Q: The target is ribonuclease VapC, with the sequence: MPVRVVDASALGALVFGEPKAEEMVKALSNGPLVAPALLWFELASICLRKLMSYPKQTDQILKAFRFGTHLSVEMVEVDHSAVIELATEVGLTTYDASYLWLAIHLSAELVTLDRKLRKAAAGFMKKPG

The starting minibinder is: MSEEDAKELLKELKEVRDSDLSEEEKKKKYAELFKKYAKGSPYYNSFLMAAVSISAVDEVIEDLEESLKKAEEERRR

Here is the predicted structure of the unmutated complex.
Amino acid sequence: MPVRVVDASALGALVFGEPKAEEMVKALSNGPLVAPALLWFELASICLRKLMSYPKQTDQILKAFRFGTHLSVEMVEVDHSAVIELATEVGLTTYDASYLWLAIHLSAELVTLDRKLRKAAAGFMKKPG
Amino acid sequence: MSEEDAKELLKELKEVRDSDLSEEEKKKKYAELFKKYAKGSPYYNSFLMAAVSISAVDEVIEDLEESLKKAEEERRR
């Protein structure tokens, strides 16, 4: 089963039950998941934004985040110098380039709902093989 | 979900968790249980997460146990 890189937009949709959550189940169930450690900082930021937007749902939102921490996502270190070079070439933040770099480095699909990042990944990714 | 459905779901989740089934077999069993109990329940999103990673089921089990204990305490008052 092929490894997949997941970013915060994709995992957040699943964890917090956003409209694309069921689509993300299909995208994320087909093999091991990896990400830079940045993933969890970004997911925590998403959680905070939701708490601010929906204060009457605080308990539900915090439970969702806690349940999400039990998803099996392997944290993989990135080559920060290579990430900077990639970010410069493609016009991404280093945060987005970290996910892209990891996907390229592992020859793995990048699962993301971010359109800019998805377009960048399409330029580097080939069909498996 | 009814308290009776929650009790049965908890029993079945524990049976799968404690079984000798492979991870893939457990995922299939959990998916069947979630289809049976999940729609309209407060655990729907948690069930989606469990389909990705079966380790998320432990949190569902714990939450069901807490909720059922609270409901029983309220009935005995």
């Amino acid at each position: 089963m092929p490894v997949r890189v997941v970013d915060a937009s994709a995992l957040g949709a699943l964890v917090f039950g956003e409209p694309k959550a069921e689509e993300m189940v299909k995208a994320l169930s087909n093999g091991p998941l990896v990400a830079p450690a940045l993933l969890w900082f970004e997911l925590a930021s998403i959680c905070l934004r939701k708490l601010m937007s929906y204060p009457k749902q605080t308990d539900q939102i915090l439970k969702a985040f806690r349940f999400g921490t039990h998803l099996s996502v392997e944290m993989v270190e990135v080559d920060h110098s290579a990430v900077i070079e990639l970010a410069t070439e493609v016009g991404l933040t280093t945060y987005d380039a970290s996910y892209l770099w990891l996907a390229i480095h592992l020859s793995a699909e990048l699962v993301t709902l971010d359109r800019k990042l998805r377009k960048a990944a399409a330029g580097f990714m080939k069909k498996p093989g | 979900m009814s308290e009776e459905d929650a009790k049965e779901l908890l029993k079945e989740l524990k049976e799968v968790r404690d079984s000798d089934l492979s991870e893939e077999e457990k995922k299939k069993k959990y998916a069947e249980l979630f289809k049976k109990y999940a729609k309209g329940s407060p655990y729907y999103n948690s069930f989606l997460m469990a389909a990705v990673s079966i380790s998320a089921v432990d949190e569902v089990i714990e939450d069901l146990e807490e909720s059922l204990k609270k409901a029983e305490e309220e009935r005995r008052r």

A: Complexes of the two are modeled, so every structure and binding outcome here is a prediction, not a measurement.

Q: What does Met49Tyr, in the binder's third helix, do?

A: It is predicted to destabilize the complex severely. Met49 sits among the target's Leu14, Val15, Phe67 and Leu71, a hydrophobic cluster, and with tyrosine there the binder cannot be placed reliably. A flexible methionine can probably follow the shape of this site, whereas a rigid ring with a polar tip cannot. Met49 stays.

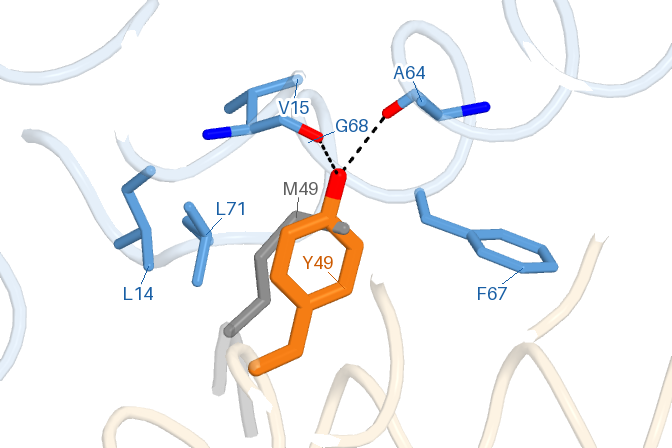
Met49Tyr is shown near target Leu14, Val15, Phe67 and Leu71, with the old side chain gray, the new one orange and target residues blue. Dashes in these pictures mark polar contacts in a single prediction; the text goes by what most predictions agree on, which may be fewer bonds.

Q: What about Ser53Gly, in the loop after that helix?

A: This candidate is expected to be a weaker binder. Ser53 touches the target's Leu71 and hydrogen-bonds to both the backbone and side chain of its Ser72. With glycine, the binding arrangement becomes uncertain, plausibly because the hydroxyl is gone and the loop is looser. The starting design stands.

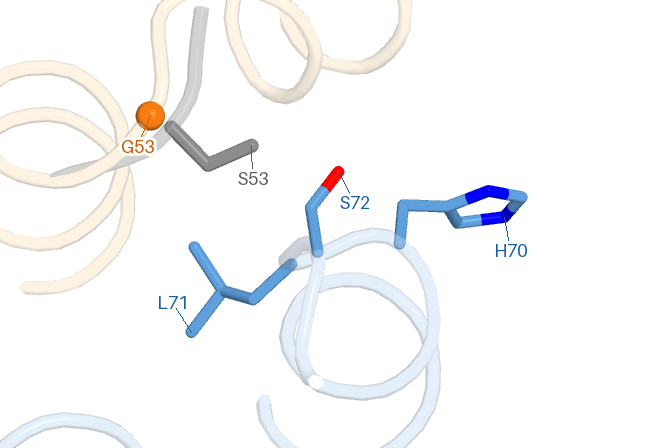
Ser53Gly is shown beside target His70, Leu71 and Ser72.

Q: How do Lys28Arg and Ser46Ala fare together?

A: They are predicted to be helpful, and the candidate becomes the best design so far. Binder position 28, in the second helix, makes no lasting target contact with either side chain. Position 46, in the third, lies against the target's Phe67 before and after. Alanine may suit the helix and that nonpolar neighbor better, but neither mutation is tested alone.

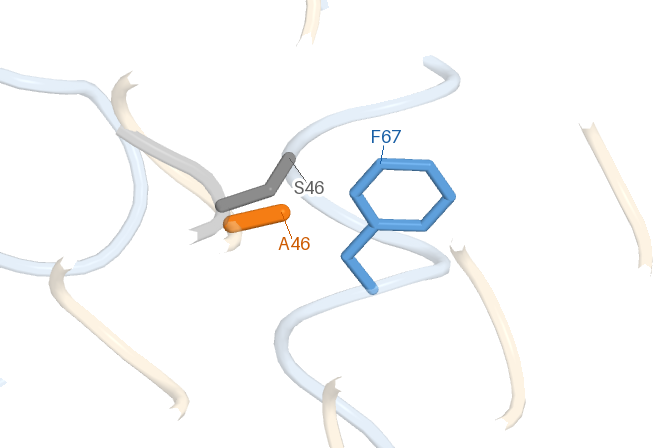
Ser46Ala is shown next to target Phe67.

Q: And if Tyr44Lys and Ala56Tyr are added?

A: The pair is predicted to stabilize the complex, and both are carried forward. Binder Tyr44 hydrogen-bonds to target Glu22, while Lys44 only grazes target Gln60. In the binder's fourth helix, Ala56 hardly reaches target His70, but Tyr56 meets Phe67, His70 and Leu71.

Other contacts shift too: binder Pro42 and Val60 gain target Lys63 and Phe67 respectively, while binder Ala46, Leu48 and Val52 lose some packing. The new ring plausibly helps by covering more surface, though the credit cannot be divided.

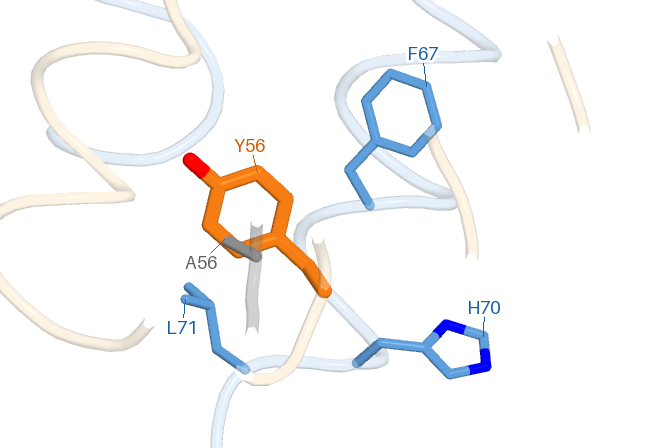
Ala56Tyr is shown with target Phe67, His70 and Leu71.

Q: What happens with Tyr56Trp and Asp63His?

A: A much weaker binder is expected, and neither mutation is kept. Beforehand, Tyr56 covers its patch and binder Asp63 forms salt bridges with the target's Lys63 and Arg66. Afterward, no dependable binding geometry emerges. Tryptophan may be too bulky, the loss of negative charge may be costly, or both.

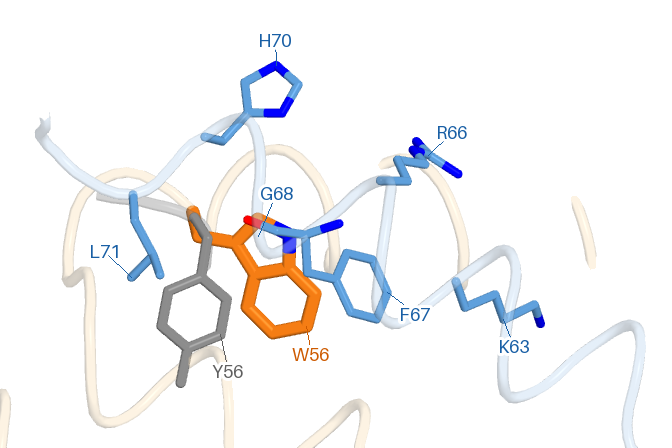
Tyr56Trp is overlaid on the earlier design's pose, near target Phe67, His70 and Leu71.

Q: How about Tyr56Phe on its own?

A: It is predicted to stabilize the complex greatly, giving a new best design so far. Phe56 still rests against target Phe67 and His70, though no longer Leu71, and binder Leu48 and Val52 pick up target Ala21 and Val25 respectively. Only a hydroxyl is removed, which suggests that the site favors the ring but has no good place for its polar tip. Burying a hydroxyl without a partner costs it its hydrogen bonds to water.

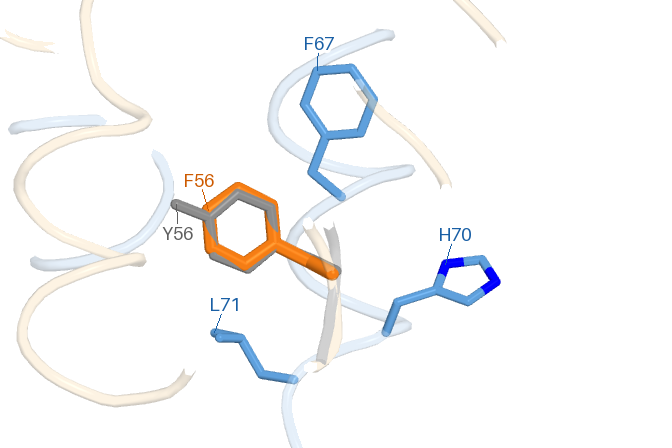
Tyr56Phe is shown beside target Phe67, His70 and Leu71.

Q: What comes of Lys44Glu with Glu59His?

A: They are predicted to be very harmful and are dropped. Glu59, in the binder's fourth helix, forms a salt bridge with target Arg66 and a hydrogen bond with His70. Histidine still touches target Phe67 and His70 but makes neither bond. Binder position 44 also loses target Gln60, and binder Ser55 loses its hydrogen bonds to the target backbone. The broken polar network is a likely cause, though either mutation could contribute.

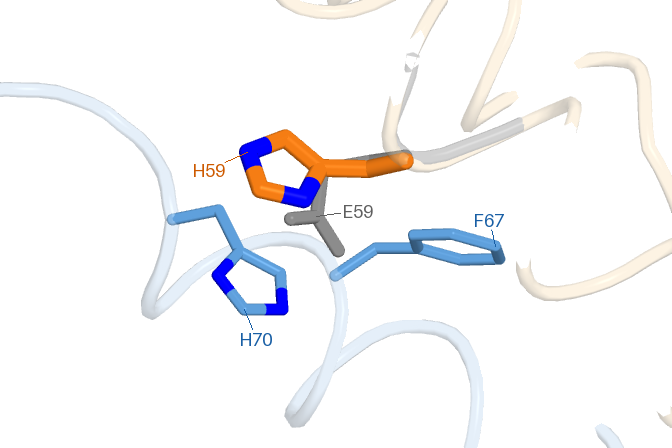
Glu59His is shown near target Phe67 and His70, with the old binder overlaid on the new pose.

Q: And Pro42Ser with Val52Phe?

A: This candidate is expected to be a far weaker binder, so it is set aside. In the loop before the binder's third helix, Ser42 retains contact with target Lys63 and adds a hydrogen bond to target Asp59. Binder Val52 nestles against target Leu14, Val25 and Leu28; phenylalanine leaves Val25 and reaches Ser29, Leu33 and Leu71. Meanwhile, binder Met49 loses target Leu14 and Val15. The larger ring may wedge Met49 out of place, so new contacts need not mean a better fit.

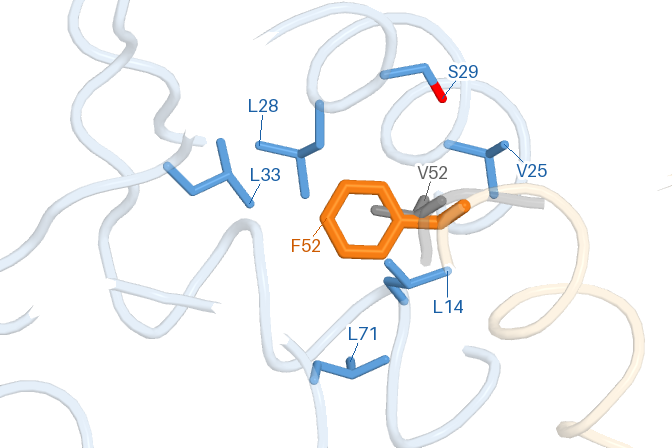
Val52Phe is shown among target Leu14, Val25, Leu28, Ser29, Leu33 and Leu71.

Q: What do Glu8Lys and Ala51Ser do?

A: They are predicted to be harmless, but bring no clear gain and are not kept. Binder position 8, in the first helix, has no persistent target contact with either charge. Position 51, in the third, hydrogen-bonds to target Ser29 through its backbone, which alanine and serine can both do.

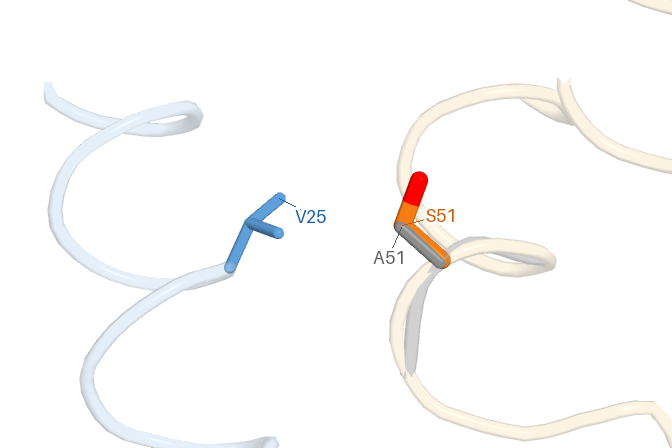
Ala51Ser is shown near target Val25.

Q: How does Met49Leu turn out?

A: It is predicted to destabilize the complex, so methionine remains. Leucine touches the same target residues, Leu14, Val15, Phe67 and Leu71, so the contacts alone do not explain the loss. Taken with the tyrosine result, it suggests that a slender, unbranched chain fits this site best.

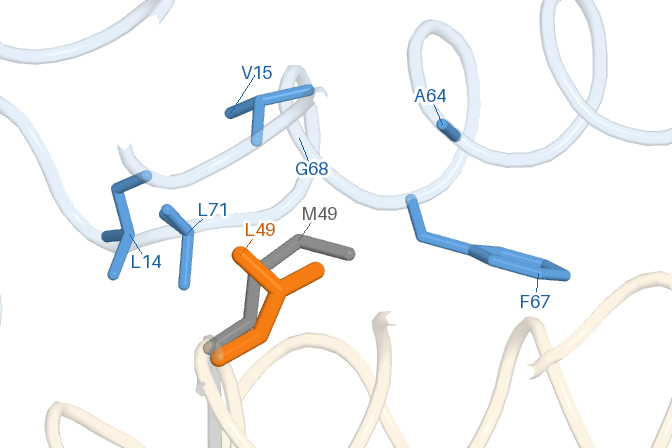
Met49Leu is shown among target Leu14, Val15, Phe67 and Leu71.

Q: What about Lys27Glu and Leu48Ala?

A: The combination is predicted to be highly harmful and is discarded. Binder Lys27, in the second helix, only brushes target Ser29, and glutamate makes no stable contact. Binder Leu48 lies against target Ala21 and Val25, whereas alanine just skims Leu14 and Val25. Binder Val52 loses Val25 as well. Reduced hydrophobic coverage seems the likelier cause, although the charge reversal cannot be excluded.

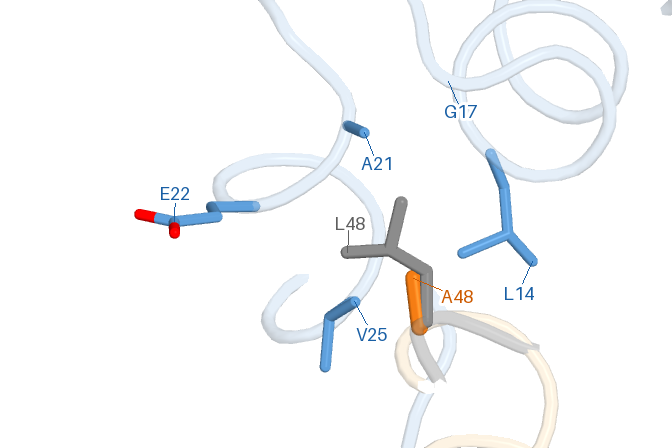
Leu48Ala is shown with target Leu14, Ala21, Glu22 and Val25.

Q: What is the effect of Tyr43His with Phe56Val?

A: They are predicted to destabilize the complex substantially, and neither is retained. Binder loop position 43 touches target Phe67 with either ring. At position 56, valine keeps target His70 and gains Leu71, but loses Phe67, and contacts along the binder's third helix rearrange. This fits a preference for phenylalanine's broad, flat face at 56, though His43 may share the blame.

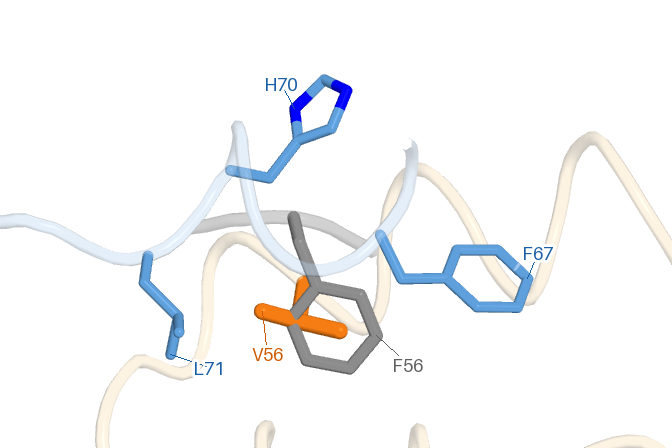
Phe56Val is shown beside target Phe67, His70 and Leu71.

Q: And Val52Ala alone?

A: It is expected to give a much weaker binder, so valine stays. Alanine gives up target Leu14, Val25 and Leu28 for a glancing touch on Ser29, and binder Lys44, Leu48 and Glu59 lose contacts too. Removing two methyl groups probably leaves a gap that loosens the wider interface. With the phenylalanine candidate, this points to a narrow size preference.

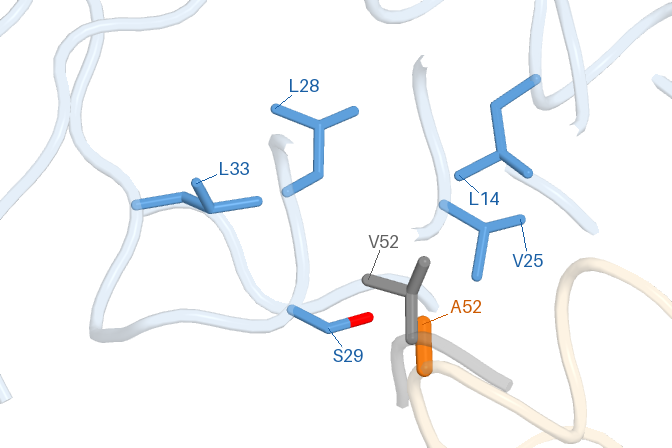
Val52Ala is shown near target Leu14, Val25, Leu28 and Ser29.

Q: What does Ala51Gln change?

A: It is predicted to be essentially neutral, and the best design so far is unchanged. Glutamine preserves the backbone hydrogen bond to target Ser29 and reaches target Val25, while binder Val52 loses that same residue. The changes may offset each other. As with serine, the side chain here seems to matter little.

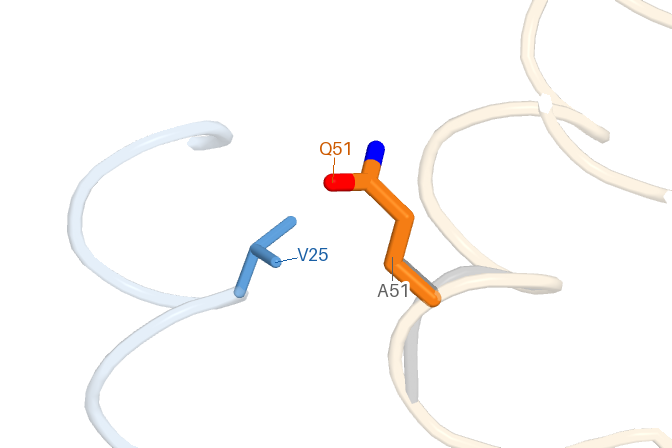
Ala51Gln is shown next to target Val25.

Q: How do Glu62Gln and Asp63Tyr fare?

A: They are predicted to be very harmful and are not adopted. In the binder's fourth helix, Glu62 scarcely reaches target Arg66, but Asp63 touches Phe67 and pairs with the positive charges of Lys63 and Arg66. With both acids replaced, the binder's placement becomes unreliable. Both candidates that replace Asp63 fare badly, which suggests its salt bridges matter, although each carries another mutation.

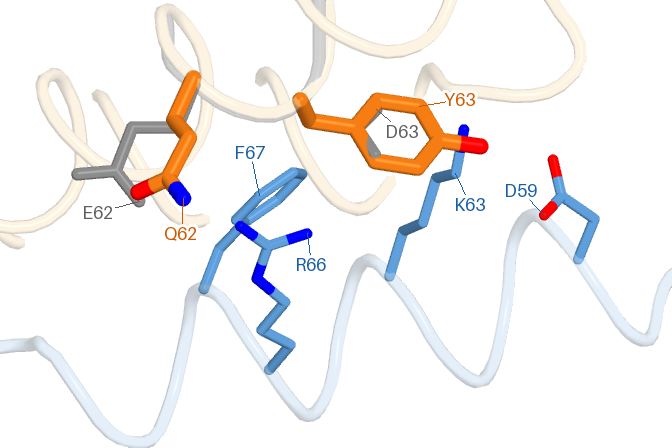
Asp63Tyr and Glu62Gln are overlaid on the earlier design's pose, near target Asp59, Lys63, Arg66 and Phe67.

Q: What about Glu59Arg?

A: A far weaker binder is expected, and glutamate stays. Arginine still touches target His70, but loses the hydrogen bond to it, the bonds to Arg66 and the contact with Phe67. Binder Lys44, Asn45 and Leu48 also lose contacts. Putting a positive charge near target Arg66 probably turns attraction into repulsion, and this time the loss traces to position 59 alone.

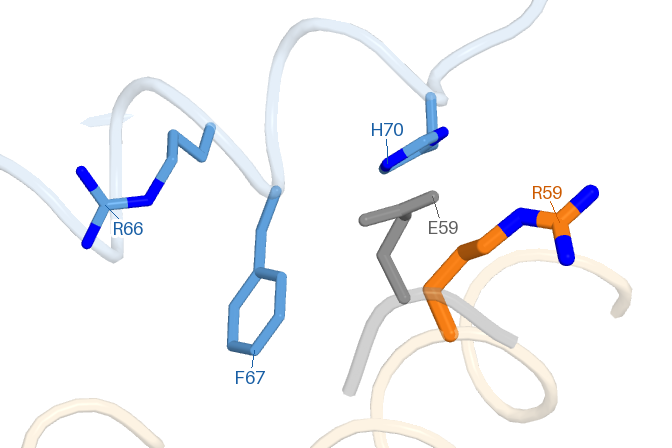
Glu59Arg is shown with target Arg66, Phe67 and His70.

Q: Which design is best overall?

A: The one reached with Tyr56Phe, which differs from the start by Lys28Arg, Tyr44Lys, Ser46Ala and Ala56Phe. It is expected to be a much stronger binder than the starting design, and its interface is modeled with confidence.

Its sequence is: MSEEDAKELLKELKEVRDSDLSEEEKKRKYAELFKKYAKGSPYKNAFLMAAVSISFVDEVIEDLEESLKKAEEERRR

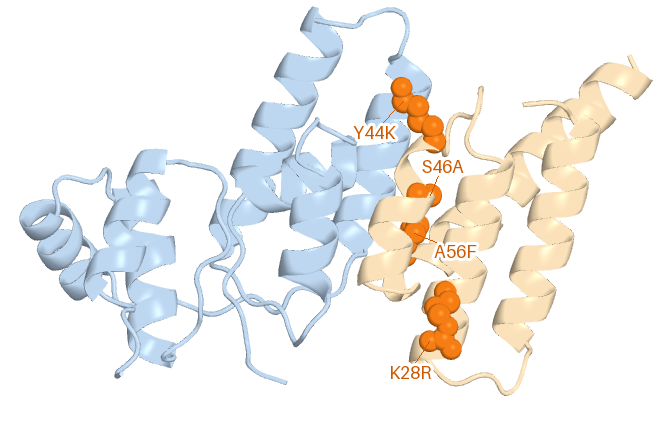
The final complex shows the target in pale blue and the binder in pale orange, with side chains that differ from the start as orange spheres.

Q: So what does this target want from a binder?

A: The predictions favor closely fitted hydrophobic side chains bordered by acidic ones. On the binder's third helix, that means Leu48 against target Ala21 and Val25, flexible Met49 among target Leu14, Val15, Phe67 and Leu71, and compact Val52 against target Leu14, Val25 and Leu28. On the fourth, it means a plain phenylalanine ring at 56 beside target Phe67 and His70, with Glu59 facing target Arg66 and, less certainly, Asp63 facing target Lys63 and Arg66. Serine is favored over glycine at binder position 53, while positions 8 and 51 tolerate the substitutions tried.

The predictions argue against removing or reversing the charges at 59 and 63, shrinking the side chains at 48, 52 or 56, and adding a hydroxyl to the ring at 56. They also disfavor leucine at 49 and extra bulk at 49, 52 or 56, though several of these lessons rest on paired mutations.